# Antibody Fv variants against a MoaD/ThiS family protein

The target, a MoaD/ThiS family protein from Alteromonadaceae: MATVKFFASVREQLHTSEVAVSIHEMTGETSATVTELVTGMIKDDEKWQLLSAEHLLVAVNQTMSSRDTVIKDSDEIAFFPAVTGG

The starting Fv: VH: EVQLVESGGGLVQPKGSLKLSCATSGFTFSDYYMHWVRQAPGKDLEWVARINNEAYDYATYYAASVKDRITISRDDSQSMLYLEMNSLRSEDTAMYYCVRQLKDEDASALDFWGQGTTLTVSS VL: EIQMTQTTSSLSASLGDRVTISCRASQDIRGDLNWYQQQPDGAVKLLIYYTDKLESGVPSRFSGSGSGTDYSLTITNLEQEDIATYFCQQTLLRPTTFGGGTKLEIK

In silico complex, binder last:
């Protein structure tokens, strides 16, 4: 299971701080890109649509990452807004 | 006993077409992702295409070198895998293997390989 | 795409020897590395998947190790049937890619 975490306004809008997702069950792959993860989550529930917003930042295992970053089950993926002054 | 038997190879003219078949037995074919892998004479193994099972919408993936010229397909009711190749070039000359992907949550491996069928594109 | 390099293209050894075959990836592949044996007649079989998991029916004298970009296949107590070419494969990033192979010959 991969852990998907939400911070700041993302957390508030979703009313959830984290969810567990099986990349293998969702995609049929042993790995996926962040984009593919989000696409699969949206397919399961439309509430995840906000994660596709291009202005949201992504970190994988506490490293700033792109939507093309490859992830596996056991990874931690964080979504958070760009902050001013950061 | 798992068996994968390729057929349909042969000698073809450039720009010609060919359809390879793979008859499978000894396992529940419809549960598995299937691949084609090729090897030109004296060269490295090259992945060609993959087709997923029904649970993942029979999604297909192709190597860039063959995209738009090749179609992978399957018939789960007959346990058959196919590779249709068009606009053949001399660099498509190779042994073509029908290959099964291991069912595993954490690993993507090619656990059974057929004996191969040879495609020769005349120069 | 991820390039897989096997710098040793051929290897000669004696029956009963221990040999190690190396494979290097162009980037971290997080252990998504498989090993295959190709017989002289062209027949291919899976030996090891996910770095060190032994496929069913493969003798325990085969083992795998490595992490990051550097991986190895070790064969102990070499037997005549081990005359083959050995290929590594990464499966982290599409397209999956193979190493160039290491041909093992028994003296």
């Amino acid at each position: 299971m991969a852990t998907v975490k939400f911070f700041a306004s993302v957390r508030e809008q979703l009313h959830t701080s984290e969810v567990a997702v099986s990349i293998h069950e969702m995609t049929g792959e042993t790995s996926a890109t962040v984009t593919e993860l989000v696409t699969g989550m949206i397919k399961d529930d439309e509430k995840w649509q906000l994660l596709s917003a291009e202005h949201l930042l992504v970190a994988v295992n506490q490293t700033m990452s792109s939507r093309d970053t490859v992830i596996k089950d056991s990874d931690e993926i964080a979504f958070f807004p760009a902050v001013t002054g950061g | 006993e798992v068996q994968l038997v390729e057929s349909g190879g042969g000698l073809v003219q450039p720009k010609g077409s060919l359809k390879l078949s793979c008859a499978t037995s000894g396992f529940t074919f419809s549960d598995y992702y299937m691949h084609w892998v090729r090897q030109a004479p004296g060269k490295d193994l090259e992945w060609v295409a993959r087709i997923n099972n029904e649970a993942y919408d029979y999604a297909t993936y192709y190597a860039a070198s063959v995209k738009d010229r090749i179609t992978i397909s399957r018939d789960d009711s007959q346990s058959m895998l196919y590779l249709e190749m068009n606009s053949l070039r001399s660099e498509d000359t190779a042994m073509y293997y029908c290959v099964r992907q291991l069912k595993d949550e954490d690993a993507s491996a090619l656990d059974f390989w057929g004996q191969g069928t040879t495609l020769t594109v005349s120069s | 795409e991820i390039q897989m390099t096997q710098t040793t293209s051929s290897l000669s050894a004696s029956l009963g020897d221990r040999v190690t075959i190396s494979c290097r990836a162009s980037q971290d592949i997080r252990g998504d590395l498989n090993w295959y044996q190709q017989q002289p007649d062209g027949a291919v079989k899976l030996l090891i998947y996910y770095t060190d998991k032994l496929e069913s029916g493969v003798p325990s004298r085969f083992s795998g190790s490595g992490s990051g970009t550097d991986y190895s296949l070790t064969i102990t107590n070499l037997e005549q049937e081990d005359i083959a070419t050995y290929f590594c494969q990464q499966t982290l990033l599409r397209p999956t890619t193979f190493g160039g192979g290491t041909k093992l010959e028994i003296k």

Binder residues are marked HC (heavy chain) or LC (light chain), and unmarked residues are the target's. Numbering runs sequentially along each chain.

The site spans His24 to Ser31 and Val70 to Asp75. HC Tyr33, HC Tyr56 and HC Glu105 lie against the first stretch, where HC Arg50 and LC Arg94 pair with Glu29. LC Arg30 and LC Asp32 meet the second, and LC Leu92 touches both.

Every structure and outcome here is computed, not measured. Each variant is compared with the reference, the best design so far.

## HC Tyr33Phe/HC Glu105Thr/LC Leu93Gly

Does the Fv bind better with these mutations?

Prediction: No, about the same. HC Phe33, in CDR-H1, still packs on Gly28 but lacks the hydroxyl to bond with its backbone. HC Thr105 stays against His24, and LC Gly93 gives up a faint Val70 contact. New contacts elsewhere, including an LC Arg94 hydrogen bond to Ser31, may compensate. The reference stands.

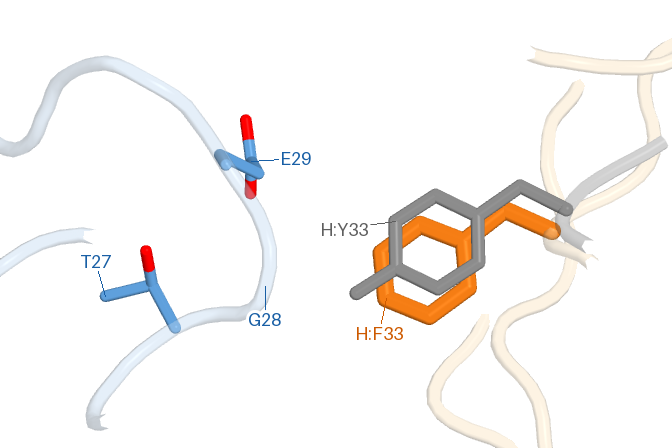
HC Tyr33Phe near Thr27, Gly28 and Glu29, with the old side chain gray, the new orange and target residues blue. The close-ups each come from a single predicted structure, whose polar contacts are dashed; the description keeps to bonds found in a majority of the models.

## HC Tyr33Asp/LC Arg30Lys/LC Leu92Arg

If we make these mutations, do we lose affinity?

Prediction: Yes, affinity falls sharply, and no reliable complex emerges. Charges replace the ring on Gly28 and the leucine on Val70, plausibly spoiling both packing sites. The change to LC Arg30, partner of Asp75, may also contribute.

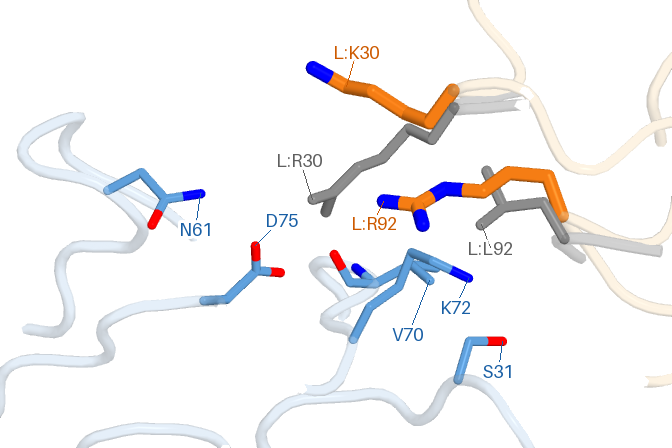
LC Leu92Arg/LC Arg30Lys, overlaid on the reference pose, near Val70, Lys72 and Asp75.

## HC Tyr33Asn/HC Ala107Phe/LC Arg94Asn

Does this combination compromise recognition of the target?

Prediction: Yes, severely, and the binding position is uncertain. Asparagine supplies neither the ring on Gly28 nor the charge for Glu29. HC Phe107 also adds bulk where alanine only grazes Thr30.

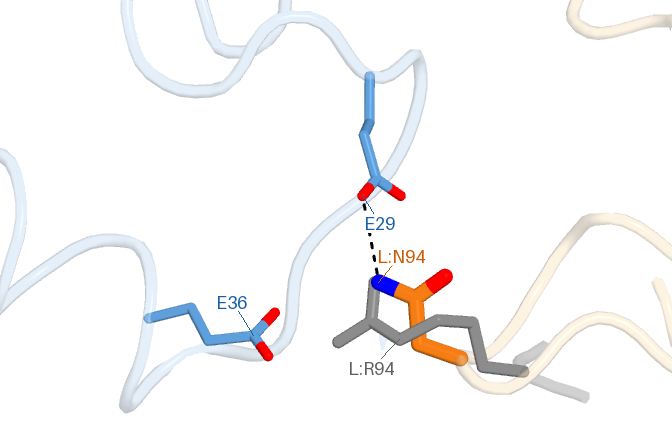
LC Arg94Asn near Glu29 and Glu36.

## HC Tyr33Val/HC Tyr56Met/LC Tyr50Leu

Does replacing these tyrosines reduce binding?

Prediction: Yes, greatly, with no dependable pose. In the reference, HC Tyr56 of CDR-H2 bonds to the His24 and Glu25 backbone and packs on Thr27 and Gly28. Hydrophobic bulk alone probably cannot replace the heavy-chain rings. LC Tyr50 only brushes Lys72.

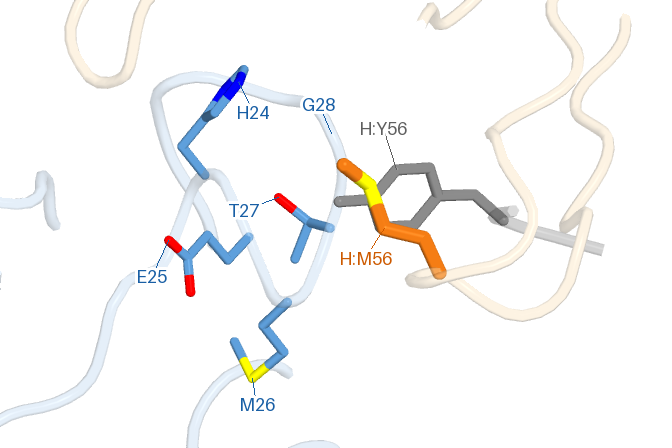
HC Tyr56Met beside the stretch from His24 to Gly28.

## HC Tyr33Thr/HC Tyr56Arg/LC Leu92Val

Would this variant bind less well than the reference?

Prediction: Yes, less well. HC Thr33 loses Gly28, HC Arg56 hardly reaches His24, and HC Glu105 leaves His24. LC Val92 keeps both the Ser31 hydrogen bond and the Val70 packing, so the heavy-chain mutations are the likelier cause.

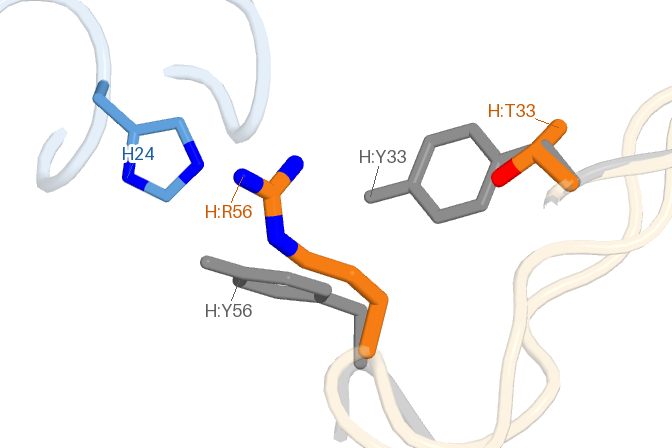
HC Tyr56Arg/HC Tyr33Thr near His24, with the old binder overlaid on the new pose.

## HC Tyr56Pro/LC Arg30Lys/LC Leu92Thr

Does the Fv bind better with this set?

Prediction: No, far worse, and it cannot be placed reliably. Proline cannot supply the tyrosine's hydrogen bonds and may distort CDR-H2. Lysine keeps the charge facing Asp75 with less reach, and threonine offers Val70 less hydrophobic surface.

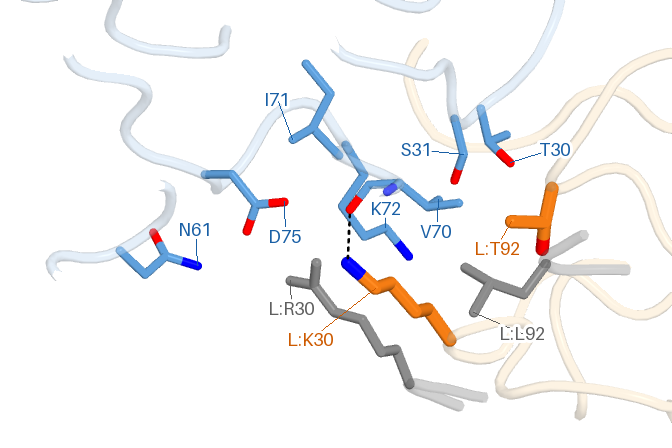
LC Arg30Lys/LC Leu92Thr near Ser31, Val70, Lys72 and Asp75.

## HC Asp104Thr/LC Asp32Asn

If we neutralize these aspartates, do we lose affinity?

Prediction: Yes, heavily, with no trustworthy pose. LC Asp32, in CDR-L1, forms a salt bridge with Lys72 that the similarly shaped asparagine cannot. HC Asp104 only skims His24 and Thr30, making the lost bridge the likelier cause.

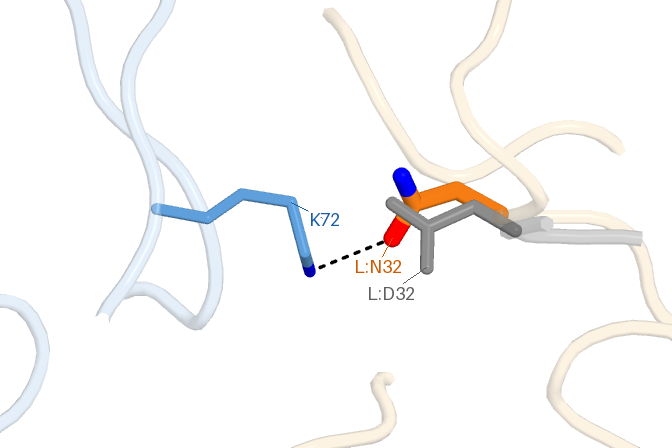
LC Asp32Asn near Lys72.

## HC Tyr56Asp/HC Asp104His/LC Arg30Tyr

Do these mutations compromise recognition?

Prediction: Yes, badly, and the docking is unresolved. Aspartate has no ring to lay on Thr27 and Gly28, while LC Tyr30 has no charge for Asp75. The effect of HC His104 cannot be separated from these.

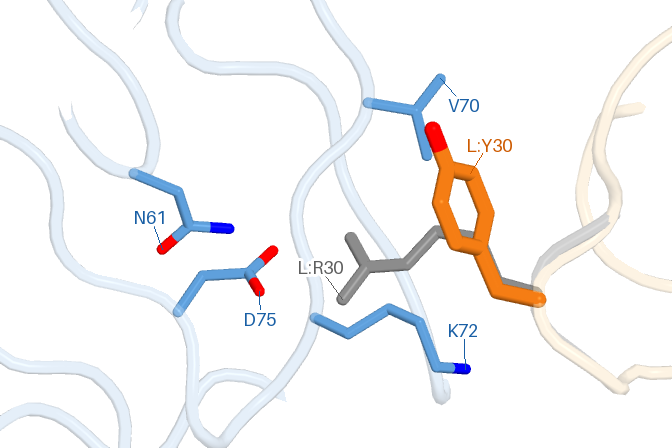
LC Arg30Tyr, overlaid on the reference pose, near Lys72 and Asp75.

## LC Asp32Thr/LC Leu92Phe

Does this pair reduce binding?

Prediction: Yes, it reduces it. LC Thr32 touches Lys72 but cannot form the salt bridge. LC Phe92, in CDR-L3, still packs on Val70 but loses the backbone hydrogen bond to Ser31, perhaps because its bulk shifts the loop. HC Glu105 also leaves His24.

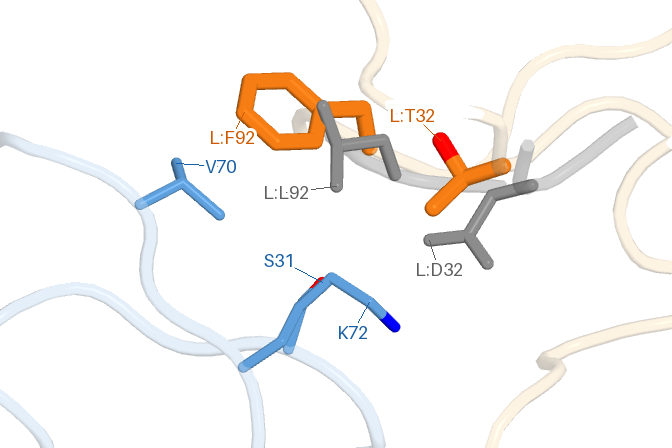
LC Leu92Phe/LC Asp32Thr near Ser31, Val70 and Lys72.

## HC Tyr56Val/LC Asp32Ser

Would this variant bind less well than the reference?

Prediction: Yes, far less well, with no credible pose. Valine lacks the tyrosine's reach and hydroxyl, and serine offers Lys72 no countercharge, probably loosening both halves of the interface.

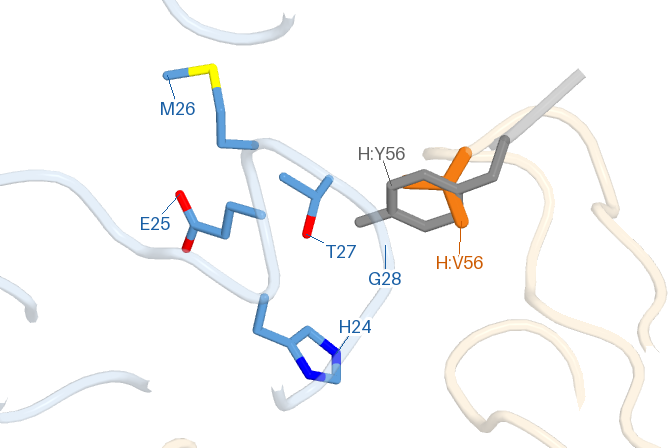
HC Tyr56Val beside the stretch from His24 to Gly28.

## HC Asp106Lys/LC Gly31Asp

Does the Fv bind better with this pair?

Prediction: Yes, better, and it becomes the reference. In CDR-H3, HC Asp106 grazes Thr30 and Lys72, whereas the lysine grazes only Thr30. LC position 31 has no lasting contact before or after. The contacts do not explain the gain, though longer-range charge effects might.

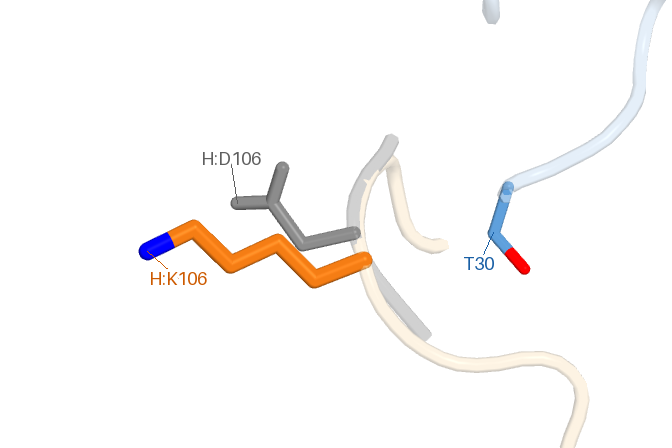
HC Asp106Lys near Thr30.

## HC Asn52Gln/LC Arg94Ile

If we make these mutations, do we lose affinity?

Prediction: Yes, affinity falls steeply. In the current reference, LC Arg94 forms salt bridges with both Glu29 and Glu36. Uncharged isoleucine loses both, which probably explains the drop. HC Gln52 makes only faint contacts, as the asparagine does.

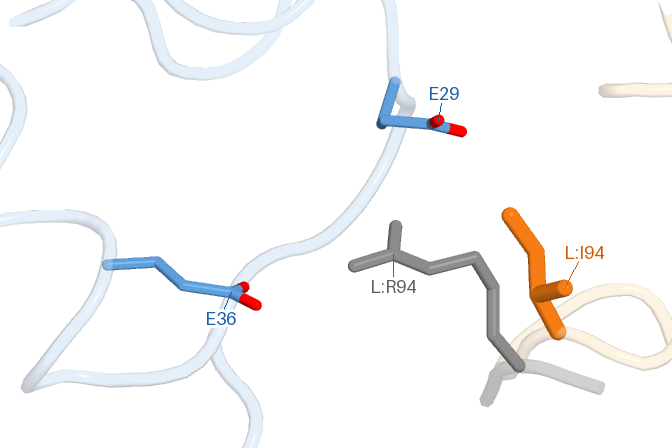
LC Arg94Ile near Glu29 and Glu36.

## HC Asn53Asp/HC Gln101Glu/LC Leu93Ser

Does this combination compromise recognition?

Prediction: No, recognition improves, and this becomes the reference. None of the new residues steadily touches the target, and LC Ser93 gives up packing on Val70, so the gain seems indirect. New packing joins HC Tyr56 to His24, LC Leu92 to Lys72 and LC Arg94 to Glu29, although hydrogen bonds to Glu25 and Thr30 disappear.

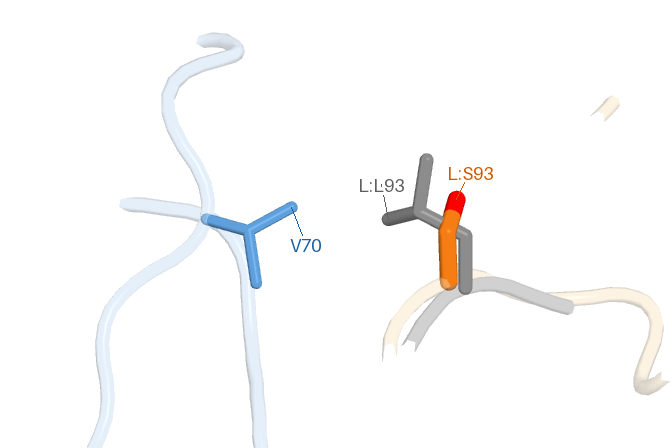
LC Leu93Ser near Val70.

## HC Tyr33Glu/HC Tyr56Lys

Does this pair reduce binding?

Prediction: Yes, greatly. HC Glu33 loses Gly28 altogether. HC Lys56 lies along Glu25, Thr27 and Gly28 and bonds to the Glu25 backbone, but loses His24. LC Arg94 also loses its Ser31 bond. Flexible charged chains seem poor substitutes for these rings.

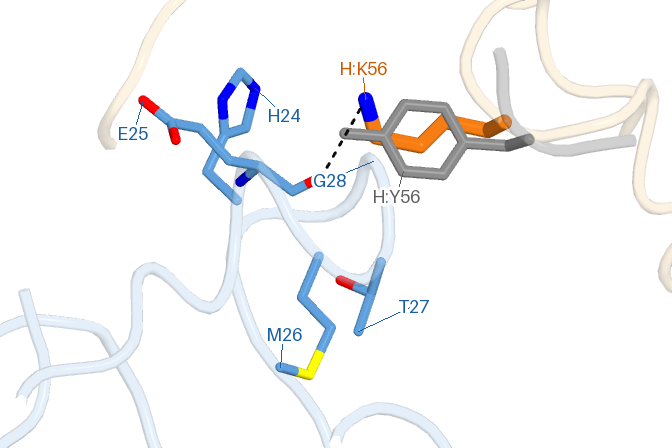
HC Tyr56Lys beside the stretch from His24 to Gly28.

## HC Arg50Lys/LC Arg30Glu

Would this variant bind less well than the reference?

Prediction: Yes, less well. LC Glu30 keeps the Lys72 contacts but, being acidic, loses the Asp75 salt bridge. HC Lys50 still pairs with Glu29, yet LC Arg94 no longer does, and HC Glu101 sits close enough to Glu29 to suggest repulsion.

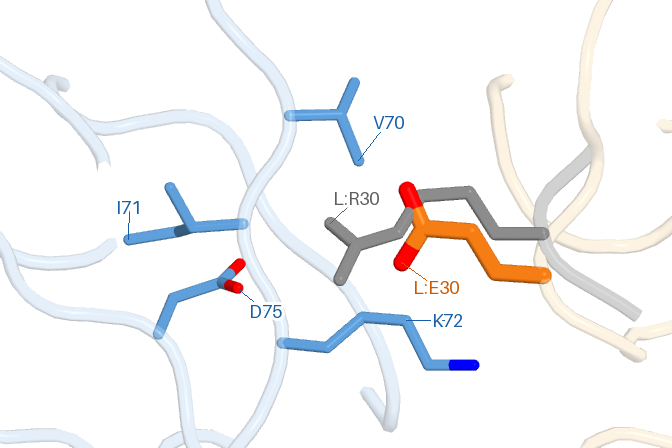
LC Arg30Glu near Lys72 and Asp75.

## HC Tyr56Asp/HC Lys106Arg/LC Leu92Asn

Does the Fv bind better with these mutations?

Prediction: No, far worse, and in a different pose. HC Asp56 keeps only a hydrogen bond to His24. LC Asn92 trades its packing and Ser31 bond for a backbone bond to Val70. HC Arg106 gains contacts with Lys72 and Asp75, apparently too little to compensate.

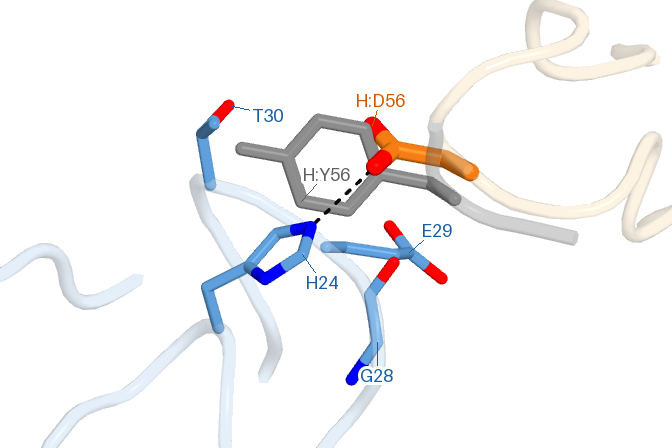
HC Tyr56Asp near His24, Gly28 and Glu29, with the old binder overlaid on the new pose.

## HC Tyr56Gly/HC Glu105Phe/LC Arg30His

If we make these mutations, do we lose affinity?

Prediction: Yes, drastically, and no convincing complex forms. Glycine removes the ring spanning His24 to Gly28, phenylalanine adds bulk beside His24, and mostly neutral histidine is probably a poor partner for Asp75.

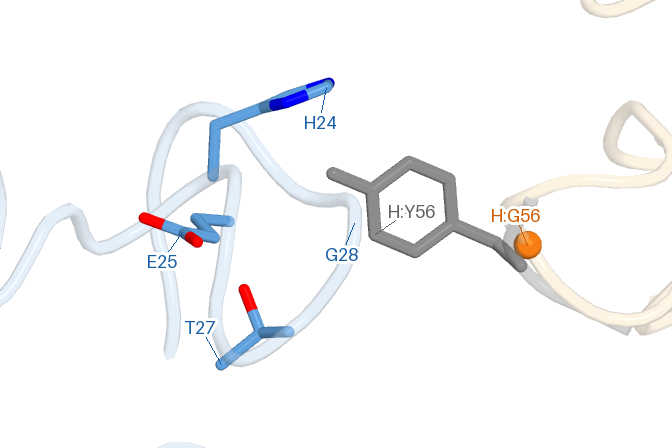
HC Tyr56Gly, overlaid on the reference pose, near His24, Glu25, Thr27 and Gly28.

## The final design

The best design carries HC Asn53Asp/HC Gln101Glu/HC Asp106Lys/LC Gly31Asp/LC Leu93Ser: VH: EVQLVESGGGLVQPKGSLKLSCATSGFTFSDYYMHWVRQAPGKDLEWVARINDEAYDYATYYAASVKDRITISRDDSQSMLYLEMNSLRSEDTAMYYCVRELKDEKASALDFWGQGTTLTVSS VL: EIQMTQTTSSLSASLGDRVTISCRASQDIRDDLNWYQQQPDGAVKLLIYYTDKLESGVPSRFSGSGSGTDYSLTITNLEQEDIATYFCQQTLSRPTTFGGGTKLEIK

It is predicted to bind far better than the starting Fv, with a confidently modelled interface that adds a salt bridge between HC Asp57 and Lys43.

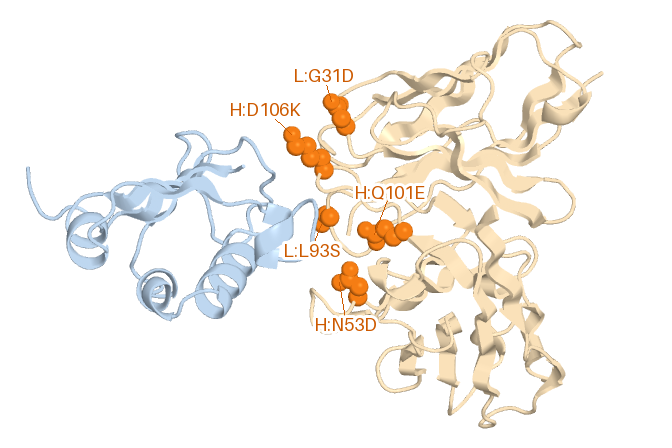
The final complex, with the target pale blue, the binder pale orange and mutated side chains as orange spheres.

## What this target wants

The predictions favor rings against the stretch from His24 to Gly28: tyrosine at HC 56, and tyrosine or perhaps phenylalanine at HC 33. They favor complementary charges, with HC Arg50 at Glu29, LC Arg94 at Glu29 and Glu36, LC Arg30 at Asp75 and LC Asp32 at Lys72. At LC 92, a moderate aliphatic side chain such as leucine suits Val70 and preserves the backbone bond to Ser31.

Mutations never come singly here, so these preferences are inferences. The predictions argue against removing the rings or neutralizing or reversing the paired charges. The modelled gains come from peripheral positions, with the main contact residues left intact.